# Editing an antibody against an E. coli HicB family protein

The target is a HicB family protein from Escherichia coli, and the sequence used here may be a single domain of it. The site spans strands, neighboring loops and a helical stretch rich in acidic side chains. The binder is an antibody Fv, with residues numbered sequentially along each chain.

Target: MMKTRLLISQASNIITIKGQPAAVTFEADINAFRGKFLNVNGYCDFVATSIEALYREGESALDEWMADCEEDGIALFVKKSKNA

Starting antibody: VH: QVQLQESGPGLVKPSQTLSLTCTVSGGSIGSRYYYWSWIRQPPGKGLEWIGVIYSSGSAFYSPSLKSRVSISWDTSKNQFSLKLSSVTPADTAVYYCARGERGSRGSYYGYWGQGTMVTVSS VL: QSALTQPPSVSGTPGQSVTISCAGANNNVGISYYVSWYQQLPGTAPKLMIYKDSNRPSGIPDRFSGSKSGNTASLTISGLQAEDEADYYCASRISTTTRVFGTGTKLTVL

Computed backbone of the complex, before any changes:
Amino acid sequence: MMKTRLLISQASNIITIKGQPAAVTFEADINAFRGKFLNVNGYCDFVATSIEALYREGESALDEWMADCEEDGIALFVKKSKNA
Amino acid sequence: QVQLQESGPGLVKPSQTLSLTCTVSGGSIGSRYYYWSWIRQPPGKGLEWIGVIYSSGSAFYSPSLKSRVSISWDTSKNQFSLKLSSVTPADTAVYYCARGERGSRGSYYGYWGQGTMVTVSS
Amino acid sequence: QSALTQPPSVSGTPGQSVTISCAGANNNVGISYYVSWYQQLPGTAPKLMIYKDSNRPSGIPDRFSGSKSGNTASLTISGLQAEDEADYYCASRISTTTRVFGTGTKLTVL
């Protein structure tokens, strides 16, 4: 059990916002939740002090990510390997 | 067009709580496209970021101030506020409120209040 | 702790170009946050000059330009004019929750 506890990662905490998966971690030093979108072609994170607020901040962050990509002519999401 | 105006006492005694309010006109403080910050500038010195409040109501603070600071809002009055406890003369500064523009990898402050001078003195 | 370091002062003569650097020590590994630049005339609130590293807001002359390479952002002012004499600050996020202003640069037009 001790080795299993050391191998447990925070990657299993996945939420879905507008159809996109985001990994959620609790950041103890700021007493807040951080979300990070997993499939974006770049970097998109968000933070809040409650899970309910985290969903709202994630939606806003994703909307701004999509707007930035459209302005810059960048593909929104990474393509996943189809050979896996 | 959005305007921000700081208000509050210009003189605060040491050990008391500094309390400032930013009144927003020409836009809604609850808009998910924006976030709101307090920034200060001691006389003759640089800008110091104090903290932020997001449209969700979540607030975050500079590590150097977080034990003494809180930012809150009142959407019915379209205002957000700063409280800084246990002040000393080192907290003497011009205090600005500002509207932050959201972006995926960062953000910027497009609109600022005019600033209000707060002096901490016996 | 991370800070955005700017030279304390820079100077130039009218018509020349000057560059103000903004160096971020120990930025987030693998993450590049956007930098913004602010001009502050004496006795006034800061004014946004550059956002998203290189974008100019409406009304900002094209002689103001921004760039970023690695952990260093730069504001370049070409065709320097007397009215450009001011303090200049960069700003960026240093984490998901925390933003910081640079140390500030006084620009003198000789």

All structures and binding outcomes here are predictions from modeled interfaces, and none was measured. Each variant was built on and compared with the template, meaning the best design up to that point.

## Heavy-chain Arg32Tyr

Heavy-chain Arg32, in CDR-H1, formed a salt bridge with target Asp63. For the Arg32Tyr variant, predicted affinity fell, and the template was kept. The complex could not be modeled with confidence, so the tyrosine's contacts are unknown. Losing the charge that paired with the aspartate is a plausible cause.

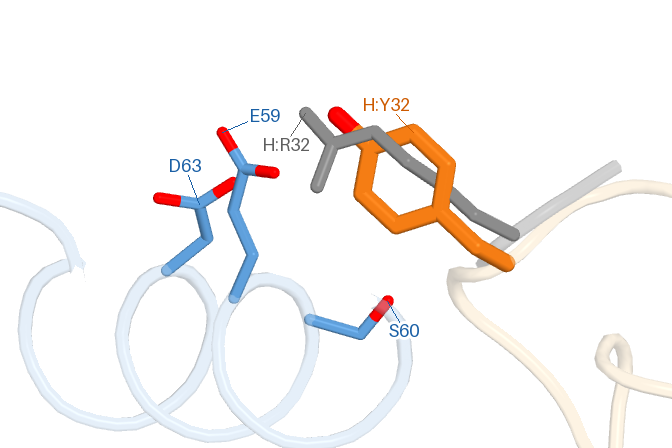
Heavy-chain Arg32Tyr near target Glu59, Ser60 and Asp63, with the old side chain in gray, the new one in orange and target residues in blue. Each close-up shows one of several predicted models, with close polar atoms joined by dashes; the text goes by what most predictions agree on, which may be fewer bonds.

## Heavy-chain Tyr54Phe

Heavy-chain Tyr54, in CDR-H2, rested against target Val47 and Glu57. Once Tyr54Phe was introduced, the antibody became a tighter binder in the model, and this variant became the template. Phenylalanine kept the same partners, while light-chain Thr96 lost contact with target Arg34. The tyrosine hydroxyl had made no hydrogen bond to the target, so removing it may have spared the cost of burying an unpaired polar group.

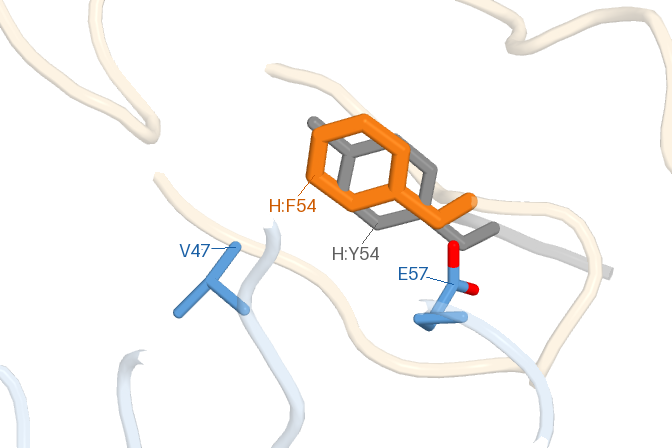
Heavy-chain Tyr54Phe near target Val47 and Glu57.

## Light-chain Asn55Lys

Light-chain Asn55, in CDR-L2, only grazed target Glu71. Asn55Lys was a probable improvement in predicted binding and was carried forward. The lysine lay against Glu71 and formed salt bridges with it and with target Asp72. A longer, positively charged side chain apparently reached acidic groups that the short, neutral amide could not use.

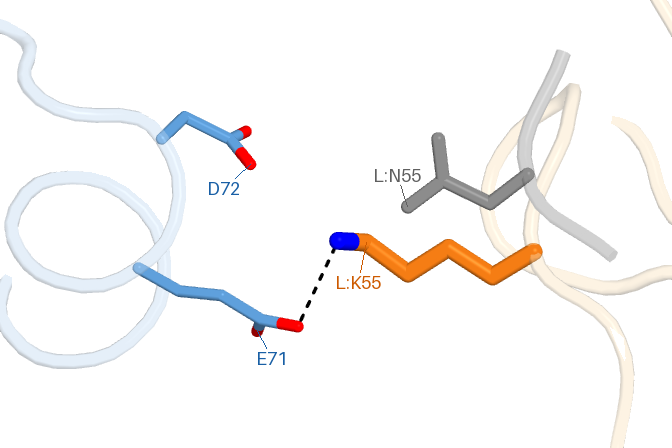
Light-chain Asn55Lys near target Glu71 and Asp72.

## Heavy-chain Arg32Asn and Ser55Asn

This variant combined heavy-chain Arg32Asn and Ser55Asn. Arg32 had paired with target Asp63, and Ser55, in CDR-H2, had brushed target Glu57. Computed affinity dropped relative to the template, so neither edit was kept.

Asn32 made a backbone hydrogen bond to target Ser60, and Asn55 only skimmed target Glu57 and Ser60. The missing salt bridge is a likely contributor, consistent with Arg32Tyr, although the paired edits cannot be judged separately.

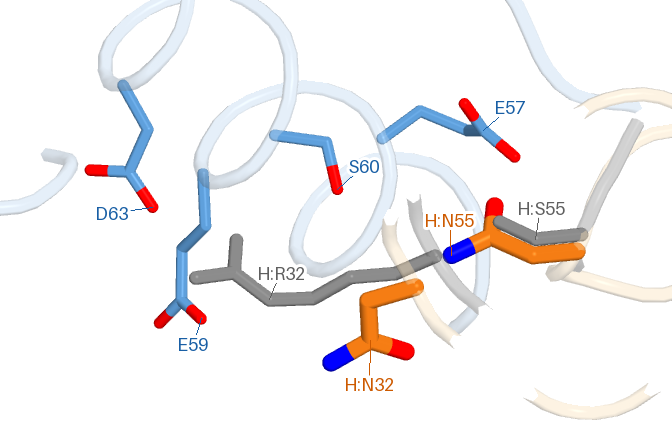
Heavy-chain Arg32Asn and Ser55Asn near target Glu57, Glu59, Ser60 and Asp63.

## Light-chain Thr96Glu

In the template, light-chain Thr96 of CDR-L3 hydrogen-bonded to target Arg34 and Asp45 and sat against Asp45, Phe46 and Val47. With Thr96Glu, the antibody became a weaker predicted binder, and the edit was discarded. Glutamate gained a salt bridge with Arg34 but also put its negative charge close to Asp45. That repulsion, together with the lost hydrogen bonds, probably outweighed the new pairing.

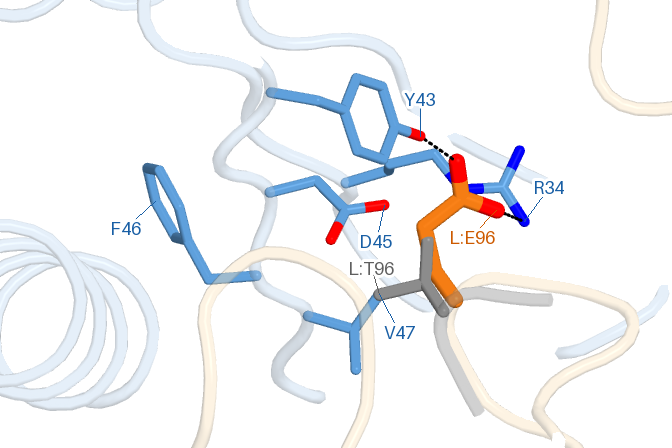
Light-chain Thr96Glu near target Arg34, Tyr43, Asp45, Phe46 and Val47.

## Heavy-chain Ser58Met and Arg102Lys

Heavy-chain Ser58Met and Arg102Lys were made together. Ser58, in CDR-H2, touched target Ala48 and hydrogen-bonded to both the backbone and side chain of target Thr49. Arg102, in CDR-H3, formed a salt bridge with target Glu57 and leaned on target Ser60 and Glu64. The pair caused a large predicted impairment, and the template stood.

Methionine spread across target Val47, Ala48, Thr49 and Glu57 without the serine's hydrogen bonds. Lysine kept only the salt bridge. Heavy-chain Phe54 and Ser56 also lost contacts, suggesting that CDR-H2 sat less snugly, but either edit could have been responsible.

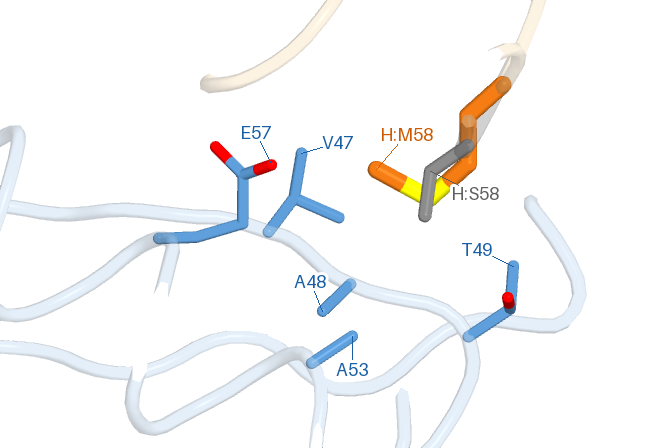
Heavy-chain Ser58Met near target Val47, Ala48, Thr49, Ala53 and Glu57.

## Heavy-chain Phe60Thr

Heavy-chain Phe60, in CDR-H2, covered target Ala32, Val47, Ala48 and Thr49. For the Phe60Thr variant, predicted affinity fell sharply, and phenylalanine was retained. No reliable binding arrangement emerged. A small, polar threonine presumably could not cover this mostly nonpolar patch as the broad aromatic ring had.

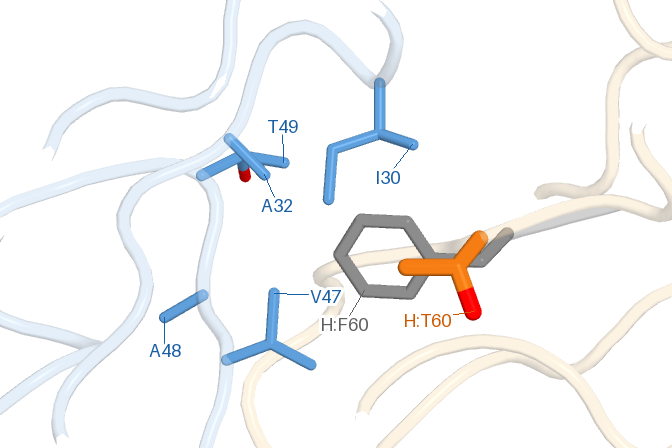
Heavy-chain Phe60Thr near target Ile30, Ala32, Val47, Ala48 and Thr49.

## Heavy-chain Ser58Thr and Arg102Lys

Here heavy-chain Ser58Thr accompanied Arg102Lys, replacing the serine bonded to target Thr49 and the arginine paired with target Glu57. Once both were introduced, the antibody became a much weaker binder in the model, and both were dropped.

Threonine kept a hydrogen bond to Thr49 but lost the one to its backbone. Lysine again held the salt bridge without touching target Ser60 or Glu64, and heavy-chain Ser56 again lost contacts. Both variants containing Arg102Lys also enlarged residue 58, so the cost could lie with the lysine, with crowding at 58, or with both.

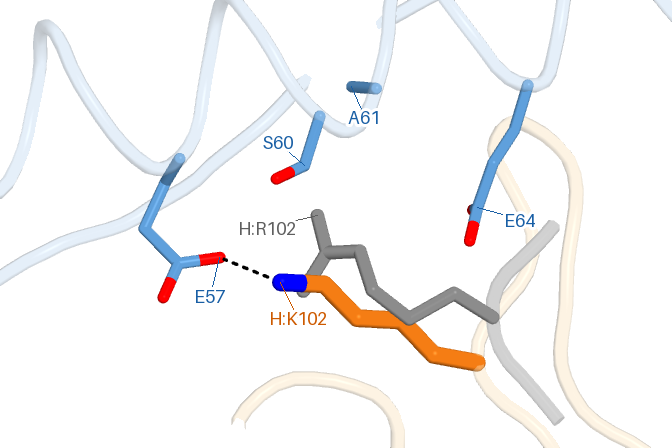
Heavy-chain Arg102Lys near target Glu57, Ser60, Ala61 and Glu64.

## Heavy-chain Ser56Thr and light-chain Thr97Ala

This variant paired heavy-chain Ser56Thr with light-chain Thr97Ala. Ser56, in CDR-H2, touched target Ala53 and hydrogen-bonded to target Glu57 through both backbone and side chain. Thr97, in CDR-L3, lay against target Val47. The combination was a probable improvement in computed binding and became the template.

Thr56 kept the side-chain hydrogen bond to Glu57 and now rested on target Arg56. Ala97 made only faint contact with target Ile30, and light-chain Tyr33 met target Tyr43. Threonine's extra methyl may have improved the fit, but neither edit can take the credit alone.

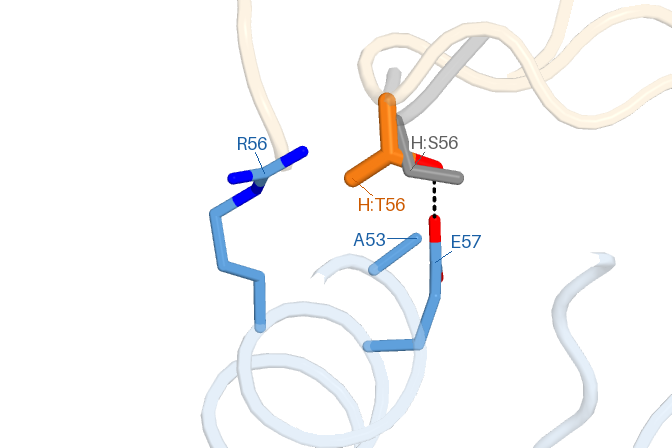
Heavy-chain Ser56Thr near target Ala53, Arg56 and Glu57.

## Light-chain Thr96Leu

Light-chain Thr96 now sat against target Arg34 and Val47. For the Thr96Leu variant, predicted affinity stayed about level, and the template was unchanged. Leucine kept those contacts and also reached target Ile30. Taken with Thr96Glu, this suggests that the position tolerates a larger neutral side chain better than a negative one.

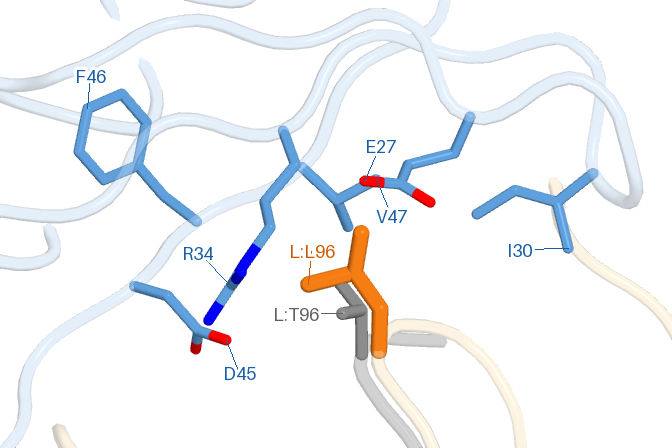
Light-chain Thr96Leu near target Glu27, Ile30, Arg34, Asp45, Phe46 and Val47.

## Heavy-chain Arg102Gln

Heavy-chain Arg102 still paired with target Glu57 and touched target Ser60. With Arg102Gln, the antibody was predicted to bind more weakly, so arginine stayed. Glutamine kept the Ser60 contact but replaced the salt bridge with a hydrogen bond. Despite new contacts elsewhere, giving up a positive charge beside this acidic helix was probably costly.

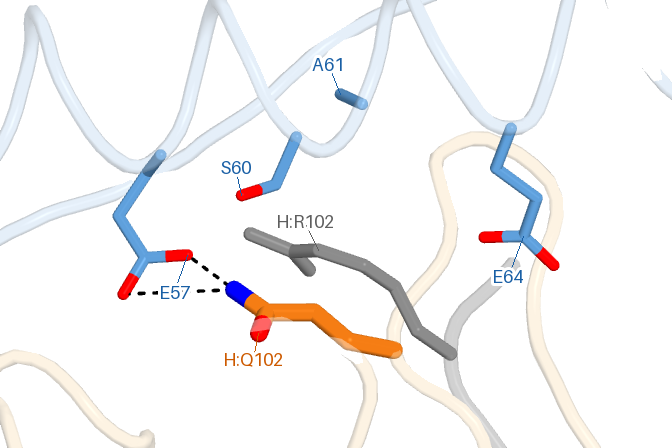
Heavy-chain Arg102Gln near target Glu57, Ser60, Ala61 and Glu64.

## Heavy-chain Ser58Ala

Heavy-chain Ser58 lay against target Ala48 and hydrogen-bonded to target Thr49. Ser58Ala was a probable impairment in modeled binding and was not kept. Alanine scarcely reached Thr49, while heavy-chain Thr56 lost its hydrogen bond to target Glu57 and heavy-chain Phe60 lost contact with Ala48. Because this edit removed only a hydroxyl, it suggests that the serine's hydrogen bonds helped seat the whole loop.

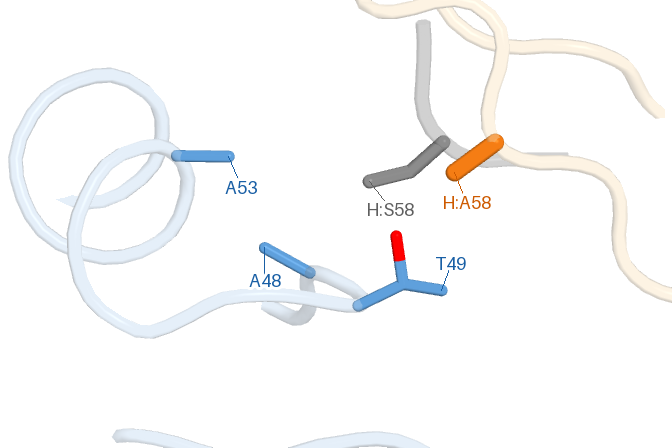
Heavy-chain Ser58Ala near target Ala48, Thr49 and Ala53.

## Heavy-chain Thr56Val

Heavy-chain Thr56 rested on target Arg56 and hydrogen-bonded to target Glu57. For the Thr56Val variant, computed affinity declined, and threonine was retained. Valine touched target Ala53 and Arg56 but no longer engaged Glu57. Since valine has nearly the same shape as threonine, the missing hydroxyl is the likely explanation.

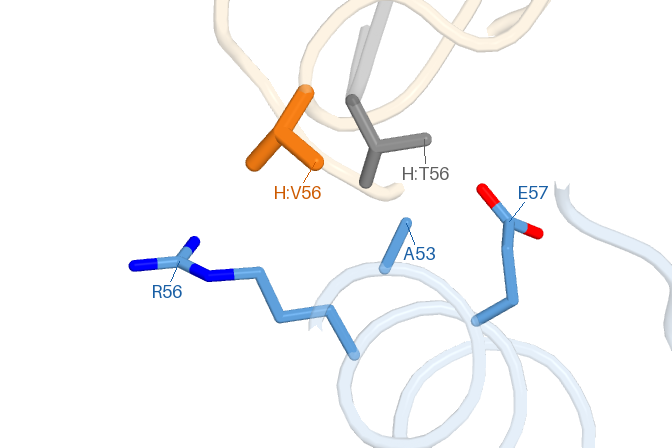
Heavy-chain Thr56Val near target Ala53, Arg56 and Glu57.

## Heavy-chain Gly103Trp

Heavy-chain Gly103, in CDR-H3, had only marginal contact with target Glu64. Once Gly103Trp was introduced, the antibody became a tighter predicted binder, and the variant became the template.

The tryptophan merely grazed target Val47 and Glu64, so its own contacts do not explain the gain. Around it, heavy-chain Arg102 switched its salt bridge from target Glu57 to Asp68, and heavy-chain Arg105 met target Trp65. Light-chain Lys52 gained a salt bridge with target Asp72, while heavy-chain Phe54 left Val47. Replacing a flexible glycine may have settled the loop into a more favorable position.

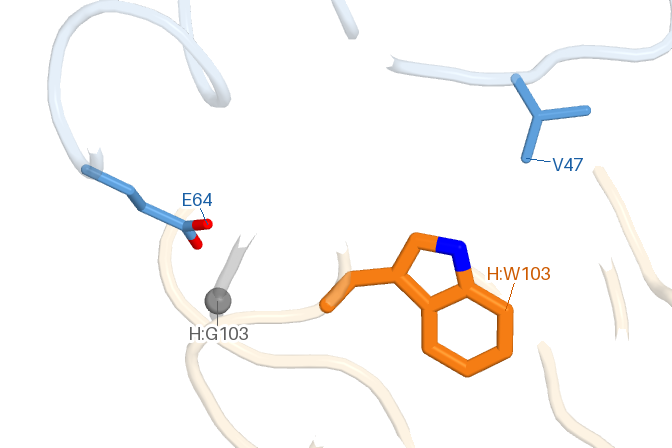
Heavy-chain Gly103Trp near target Val47 and Glu64.

## Heavy-chain Phe54His

Heavy-chain Phe54 now touched only target Glu57. Phe54His was a probable improvement in predicted binding and was adopted. Histidine stayed against Glu57 and added a hydrogen bond to it. Heavy-chain Tyr35 also bonded to target Glu64, and heavy-chain Trp103 settled against target Val47 as light-chain Thr96 left it. Histidine's polar group apparently found the partner that the original tyrosine hydroxyl had lacked.

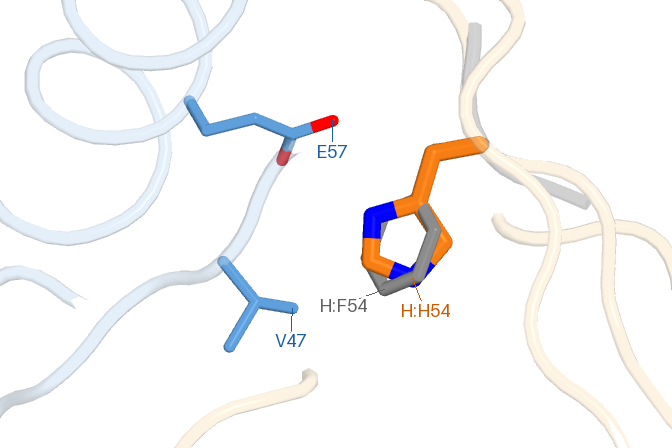
Heavy-chain Phe54His near target Val47 and Glu57.

## The resulting antibody

The best design carried heavy-chain Tyr54His, Ser56Thr and Gly103Trp, with light-chain Asn55Lys and Thr97Ala. It was predicted to bind far better than the starting antibody, and its interface was modeled with confidence.

Final antibody: VH: QVQLQESGPGLVKPSQTLSLTCTVSGGSIGSRYYYWSWIRQPPGKGLEWIGVIHSTGSAFYSPSLKSRVSISWDTSKNQFSLKLSSVTPADTAVYYCARGERWSRGSYYGYWGQGTMVTVSS VL: QSALTQPPSVSGTPGQSVTISCAGANNNVGISYYVSWYQQLPGTAPKLMIYKDSKRPSGIPDRFSGSKSGNTASLTISGLQAEDEADYYCASRISTATRVFGTGTKLTVL

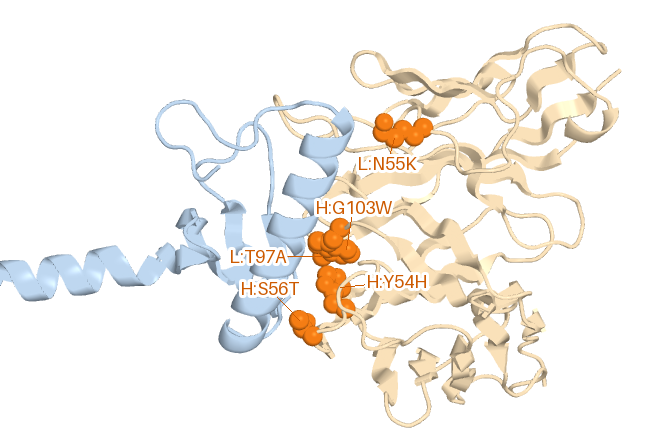
The whole final complex, with the target in pale blue, the antibody in pale orange and side chains that differ from the start as orange spheres.

## What this target asked of a binder

Along the acidic helical stretch, the predictions favored positive charge. Heavy-chain Arg32 paired with target Asp63, heavy-chain Arg102 ended up at target Asp68, and light-chain Lys52 and Lys55 served the cluster of target Asp68, Glu71 and Asp72.

In CDR-H2, they favored well-placed hydrogen bonds beside a hydrophobic anchor. Heavy-chain His54 and Thr56 bonded to target Glu57, the small Ser58 bonded to target Thr49, and Phe60 covered target Ala32, Val47 and Ala48. Tryptophan was preferred to glycine at heavy-chain 103, possibly through its effect on the loop.

The predictions argued against neutralizing heavy-chain Arg32 or Arg102, removing the hydroxyl at heavy-chain 56 or 58, or replacing the Phe60 ring with a small polar group. They also disfavored combining a larger heavy-chain residue 58 with Arg102Lys. Light-chain 96 accepted threonine or leucine, but a negative charge there, next to target Asp45, was best avoided.